Engineer: The target is a CinA C-terminal domain-containing protein from Actinomycetes, possibly a single domain of it, and the binder is a 65-residue minibinder.

Target: MTAAAEVVAGLKARGETVATAESLTAGLVAVEITTVPGSSAVLRGGLIVYATELKTSLAGVDAALLAAHGAVHPEVARQLAEGARERCGATWGLGLTGVAGPDPQDGVAPGTVHIGLSGPSGSTVRTITVGGDRREVRHAAAATALDLLRDHLKIPIG

Starting binder: FFDYKYYFEERDGRLYLVIIAAIRDKNGKIIFQEIVSKPFDYDEDYEEIIYDVIEQFFDSYRRYQ

Structure prediction before any mutation:
Amino acid sequence: MTAAAEVVAGLKARGETVATAESLTAGLVAVEITTVPGSSAVLRGGLIVYATELKTSLAGVDAALLAAHGAVHPEVARQLAEGARERCGATWGLGLTGVAGPDPQDGVAPGTVHIGLSGPSGSTVRTITVGGDRREVRHAAAATALDLLRDHLKIPIG
Amino acid sequence: FFDYKYYFEERDGRLYLVIIAAIRDKNGKIIFQEIVSKPFDYDEDYEEIIYDVIEQFFDSYRRYQ
């Protein structure tokens, strides 16, 4: 069973939903979720916040944070996840920012990816460093986001 | 190389326990990191929460490898 299928099944079993705020992945997480039949019951929607200023205007990321640290930062991923959750009215939010490459961004090396997960009991940001080209980084980021949510759906509440 | 740290932070009038756990290579570069933020009530045992978060972190890292 794919991570996407496990996420959809886990959310269905819990009566829960997810939304995304995607930068470097540009909707790929949502695409992966929608490959699963029945995903419309659990995917609320998502935001594509590719331009830095849209992270504030659409997802509510603190403008001062973006000014101080740029768009590729773990706290930006956390706030993207919270913004997705709040704006789409979902149980869980996934927020993704990173550098697909080939060039660095905001002083951050290609392959650096921050994935935020916001839920009822708090948040987690997972940071990974991915080798490979632009396509490989983007796909690894989406896979990591689904793995992160899946891991939290398998943890007993309490 | 594994390391972690933690701190408390107030967000919109709510206290949070923040835990940062990381695996680094020999040059100090982050291979795998999680930053966990949990609402914290004063009657909770923060050391037990940290222990549980670190245990879950290693489980996650093992799956990542």

What does the site look like?

Analyst: It centers on a target strand, S123 to V130, with a loop at S121 and G122 and helix residues including P74, E75, R78, R150 and D151 nearby. The binder's third strand pairs with that strand, and its helix reaches target R126, I128 and D151. Every structure and every effect on binding here is computed by a predictive model, not measured. Each candidate is compared with the reference, the best design so far.

Engineer: Take K29G with S37R. Binder K29 grazes target T129, and S37 pairs its backbone with target S123.

Analyst: The predicted effect is positive, so this becomes the reference. G29 has no lasting contact. R37 keeps the pairing and lies against target R78, taking over from binder R11, while binder I30 gains packing on target T127. The added packing may outweigh the like charges, but neither edit can be credited alone.

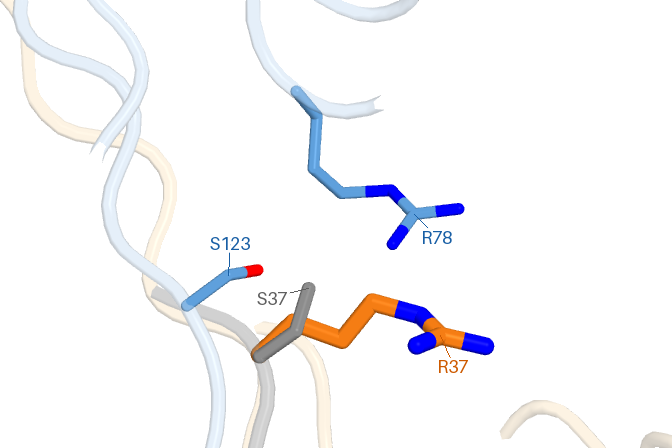
S37R beside target R78 and S123, with the old side chain gray, the new one orange and target residues blue. Dashes in these pictures mark polar contacts in a single prediction; the text counts only contacts that most of the models share.

Engineer: What about I30V with R37L? Binder loop residue I30 touches target T127 and hydrogen-bonds to T129 through backbone, while R37 meets target R78 and S123.

Analyst: The computed effect is neutral, and the reference stays. V30 and L37 keep those contacts, and binder R11 gains a salt bridge to target E75. Position 37 apparently does not need a positive charge.

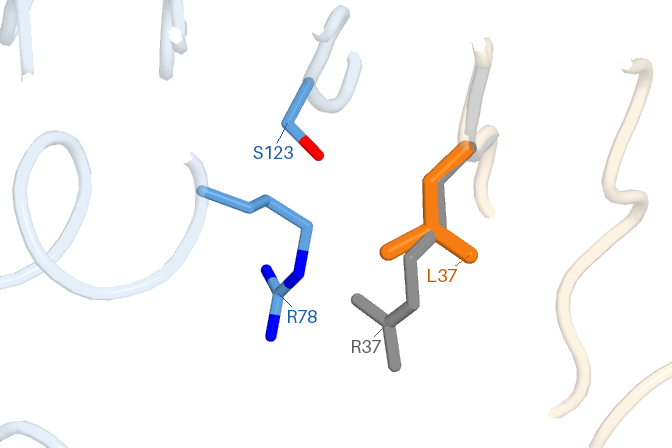
R37L with target R78 and S123.

Engineer: Consider Q33F with S60N. Binder Q33 pairs with the backbone of target T127, and S60, on the helix, hydrogen-bonds to target R126.

Analyst: That is expected to hurt badly. The binder can no longer be placed reliably, so there are no new contacts to read. A bulky ring amid the paired strand could be responsible, but so could the larger side chain at 60.

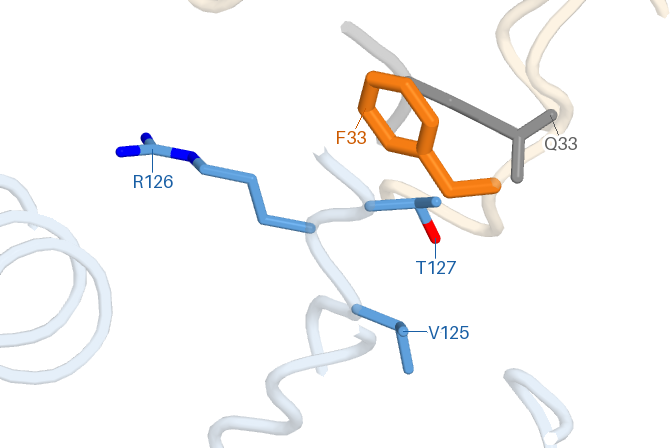
Q33F overlaid on the reference pose, with target V125, R126 and T127.

Engineer: And F1G with E34D? Binder F1 has no stable target contact, while E34 rests against target T124 and R126 and forms a salt bridge with R126.

Analyst: The pair is computed to be favorable, and both edits enter the reference. G1 also stays clear of the target. D34 keeps the salt bridge and the T124 contact but no longer packs against R126. A shorter acid may hold the charge pair with less flexibility, though F1G could contribute indirectly.

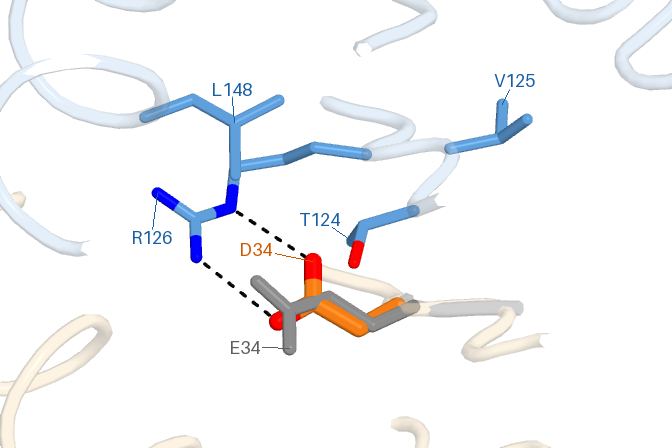
E34D among target T124, V125, R126 and L148.

Engineer: Now the binder's helix, with Q56D and S60A. Q56 brushes target D151, and in this reference S60 hydrogen-bonds to both R126 and D151.

Analyst: The prediction is essentially unchanged, so neither is kept. D56 makes no persistent contact, A60 only skims R126, and binder Y64 gains a hydrogen bond to the backbone of target T129. The serine's bonds seem dispensable, or the new bond compensates.

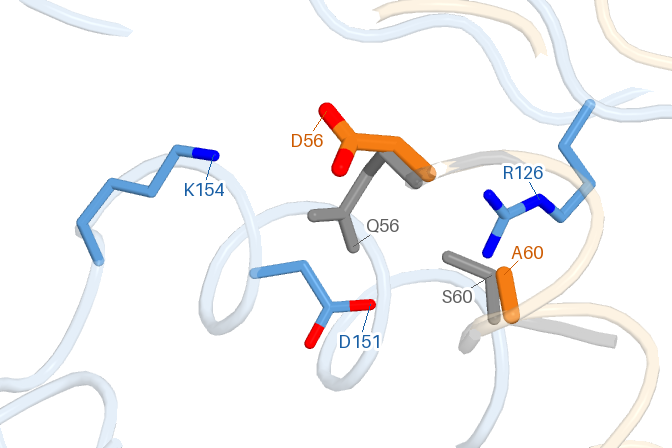
S60A and Q56D near target R126, D151 and K154.

Engineer: How do F32K and Q33L fare? Binder F32 lies against target R126 and I128, and Q33 pairs with target T127.

Analyst: Their predicted effect is strongly negative, with no dependable docking. Lysine replaces a hydrophobic ring with a positive charge beside R126, a plausible cause, though the loss of glutamine may also matter.

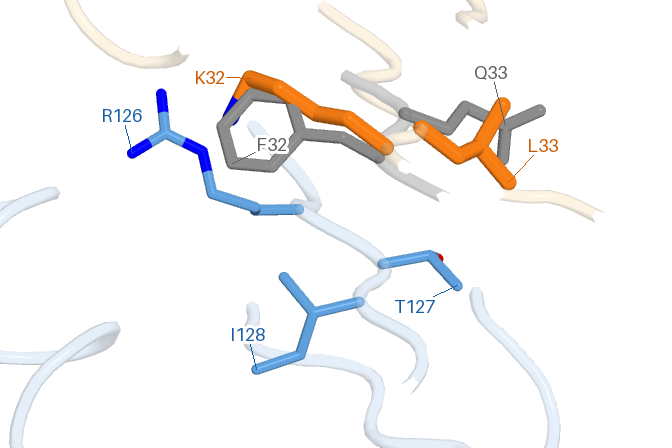
F32K and Q33L superposed on the reference pose, with target R126, T127 and I128.

Engineer: Then there is V36I with P39L. Binder V36 has only glancing contact with target S123 and T124, and P39 sits against target S121.

Analyst: They are expected neither to help nor to hurt, and the reference holds. I36 remains marginal. L39 keeps the packing and adds a backbone hydrogen bond with S121, plausibly because leucine has the amide hydrogen that proline lacks. Binder S60 loses its bond to target D151, which may offset that.

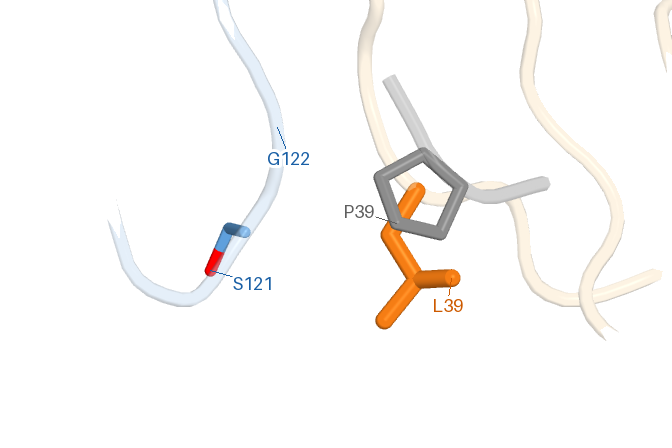
P39L next to target S121 and G122.

Engineer: What happens with R11K and D34L? Binder R11, on the first strand, is near the like-charged target R78. D34 touches target T124 and pairs its charge with R126.

Analyst: This is computed to be highly unfavorable, and the complex becomes uncertain. Lysine preserves the charge at 11, whereas leucine cannot form the salt bridge, so I suspect D34L more.

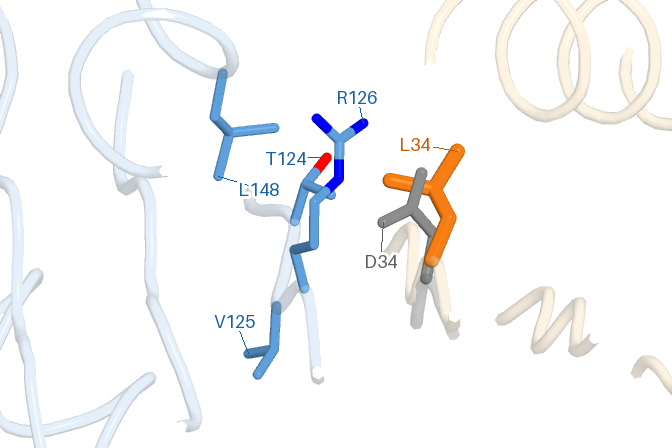
D34L placed on the reference pose, among target T124, V125, R126 and L148.

Engineer: Suppose P39L comes with F32L. Binder P39 contacts target S121, and F32 covers target R126 and I128.

Analyst: The predicted effect is about nil, so nothing carries forward. L39 again bonds to the S121 backbone, while L32 reaches R126 but not I128. Binder I31 loses its pairing with target T129, S60 its bond to D151, and Y64 its packing on I128. The contacts do not explain why those losses cost so little.

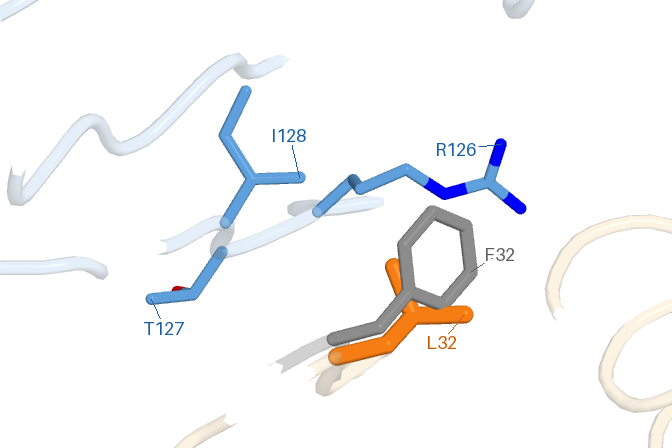
F32L with target R126, T127 and I128.

Engineer: What of I31Y with R63Y? Binder I31 pairs with the backbone of target T129. R63, on the helix, forms a salt bridge with target D151, close to the like-charged R150.

Analyst: Expect it to hurt a great deal, as no trustworthy arrangement emerges. Tyrosine at 63 gives up the salt bridge, and a ring at 31 might disturb the strand pairing. Their effects cannot be separated.

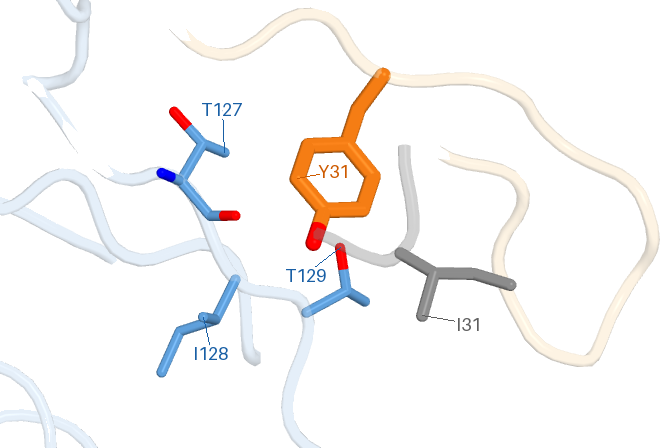
I31Y overlaid on the reference pose, near target T127, I128 and T129.

Engineer: Take S60R with R63I. Both binder residues contact target D151, and S60 also bonds to R126.

Analyst: The predicted effect is severely negative, and the binder's position is unresolved. An arginine at 60 evidently does not make up for the one lost at 63. It may crowd the interface or repel R126.

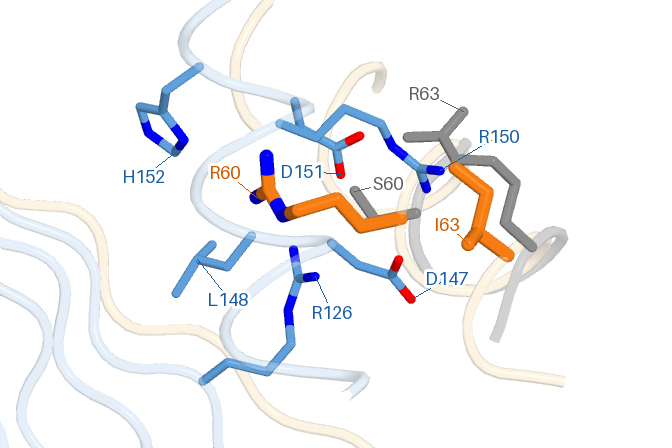
R63I and S60R on the reference pose, with target R126, D147, L148, R150, D151 and H152.

Engineer: And R11Y with R63Y? Binder R11 neighbors target R78, and R63 bridges to target D151 beside R150.

Analyst: Together they are computed to be very unfavorable, without a credible docked structure. Easing the like-charge encounters is not enough. Every candidate lacking R63 has fared this way, which suggests its salt bridge matters, although each carries another edit.

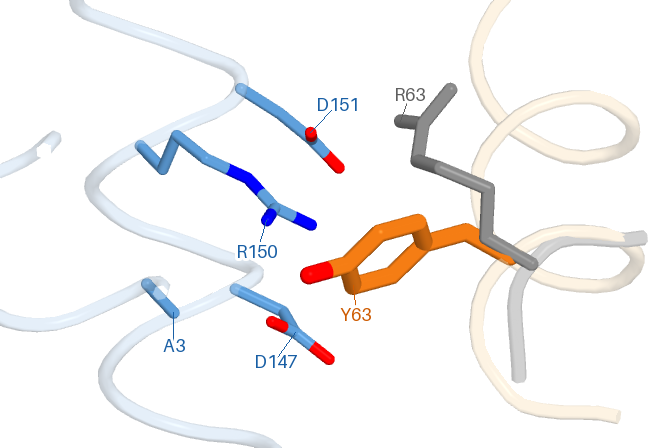
R63Y superposed on the reference pose, with target A3, D147, R150 and D151.

Engineer: How about I31L with S60A? Binder I31 pairs with target T129, and S60 bonds to target R126 and D151.

Analyst: No real change is predicted, and the reference remains. L31 preserves the pairing, as suits a contact made by the backbone. A60 only brushes its former partners, so the serine hydroxyl again looks optional.

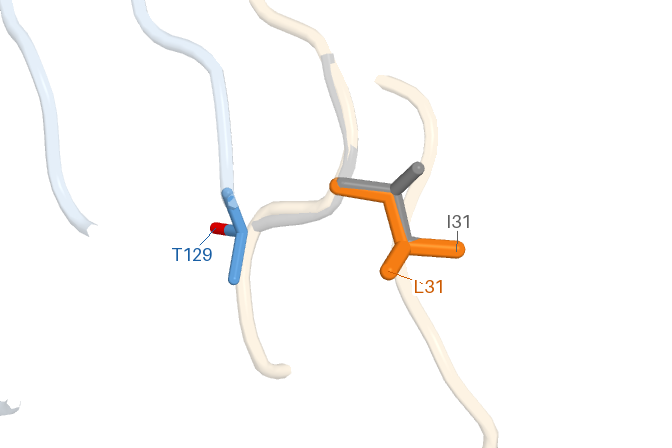
I31L beside target T129.

Engineer: Consider R37D with P39K. Binder R37 pairs with target S123 near R78, and P39 rests on target S121.

Analyst: The edits are expected to hurt, and are not kept. D37 retains the pairing but forms no salt bridge with R78. K39 keeps the packing and adds hydrogen bonds to the backbone of target P120 and S121. These contacts do not account for the decline, though aspartate's low strand propensity might contribute.

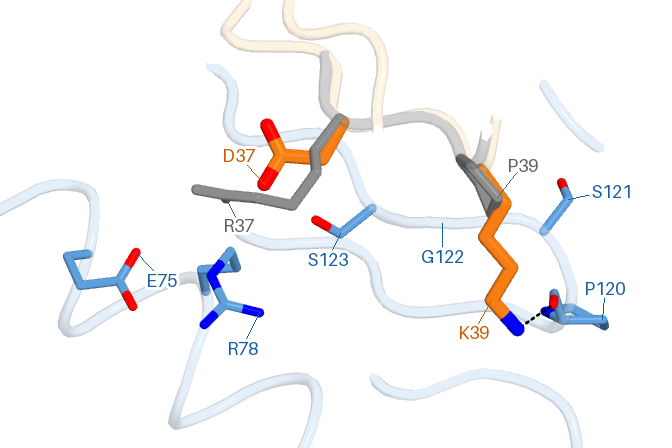
R37D and P39K with target E75, R78, P120, S121, G122 and S123.

Engineer: What do F32W and D34P do? Binder F32 contacts target R126 and I128, and D34 contacts T124 and R126.

Analyst: The computed effect is sharply negative, leaving the binding mode undefined. Proline removes the acid and probably distorts the paired strand, so this says little about tryptophan by itself.

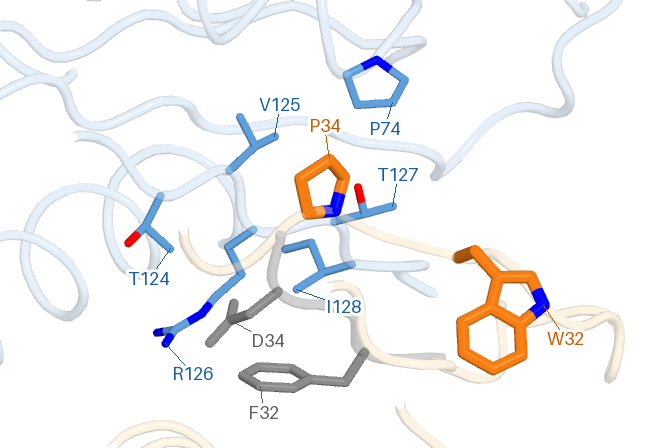
F32W and D34P on the reference pose, with target P74, T124, V125, R126, T127 and I128.

Engineer: And Q33L with D34E? Binder Q33 pairs with target T127, while D34 touches target T124 and bridges to R126.

Analyst: This is computed to be deeply unfavorable, and no reliable complex forms in the prediction. Glutamate at 34 makes the salt bridge in the starting design, so suspicion falls on Q33L. The backbone contact alone does not explain why glutamine would matter.

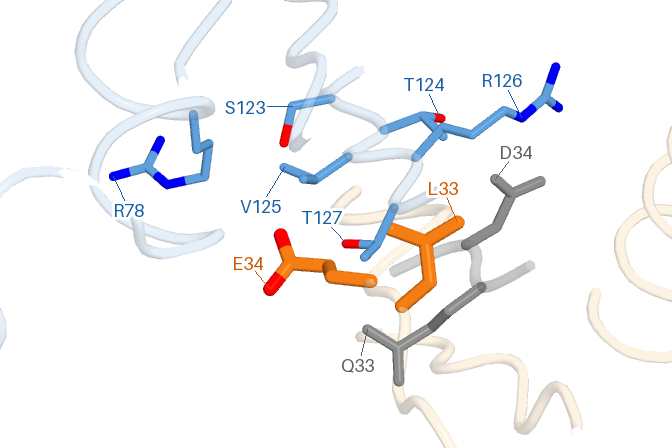
D34E and Q33L overlaid on the reference pose, with target R78, S123, T124, V125, R126 and T127.

Engineer: What about F32Q with D34I? Both binder residues meet target R126, with F32 also touching I128 and D34 touching T124.

Analyst: They are expected to hurt heavily, and the binder's placement is again in doubt. Losing the hydrophobic cover and the charge partner together probably leaves R126 poorly matched.

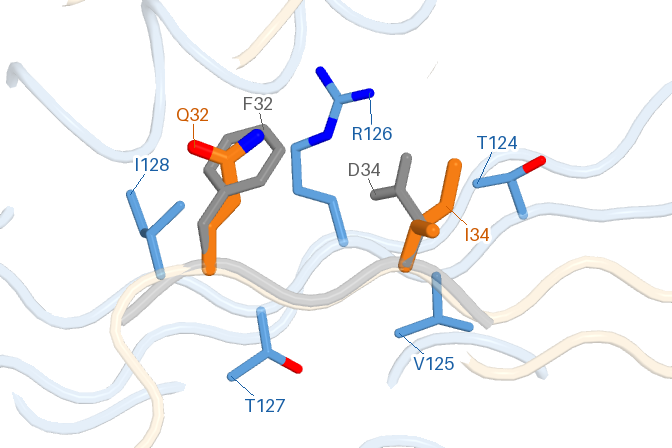
F32Q and D34I superposed on the reference pose, with target T124, V125, R126, T127 and I128.

Engineer: Which design comes out best overall?

Analyst: The one carrying F1G, K29G, E34D and S37R. It is predicted to improve on the start, and its interface is modelled with confidence.

Final binder: GFDYKYYFEERDGRLYLVIIAAIRDKNGGIIFQDIVRKPFDYDEDYEEIIYDVIEQFFDSYRRYQ

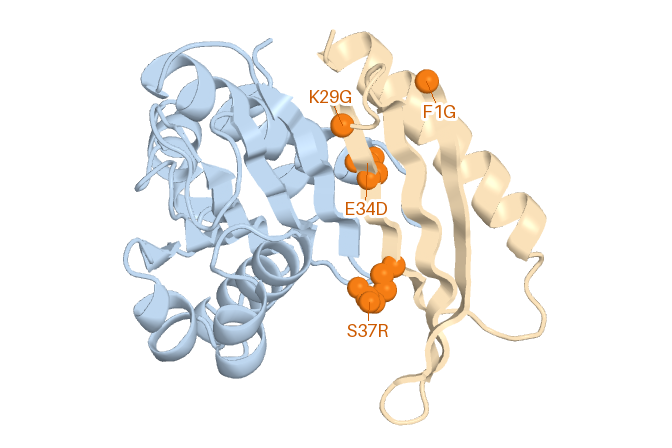
The whole final complex, with the target pale blue, the binder pale orange and side chains that differ from the start as orange spheres.

Engineer: So what does this target want from a binder?

Analyst: The predictions favor a strand whose positions 31, 33, 35 and 37 pair with target T129, T127, V125 and S123, with binder I35 against target P74 and Y64 against I128. They favor an acid at 34 for target R126, aspartate in the best design, and arginine at 63 for target D151. Position 32 suits a hydrophobic side chain, phenylalanine or leucine, 33 is safest as glutamine, and 60 as a small serine or alanine. Isoleucine or leucine serves at 31, and arginine or leucine at 37.

Since the edits come in pairs, the cautions are inferences. The predictions argue against losing either salt bridge, putting proline mid-strand, making 32 polar or 33 hydrophobic, placing tyrosine at 31, enlarging 60, or combining aspartate at 37 with lysine at 39.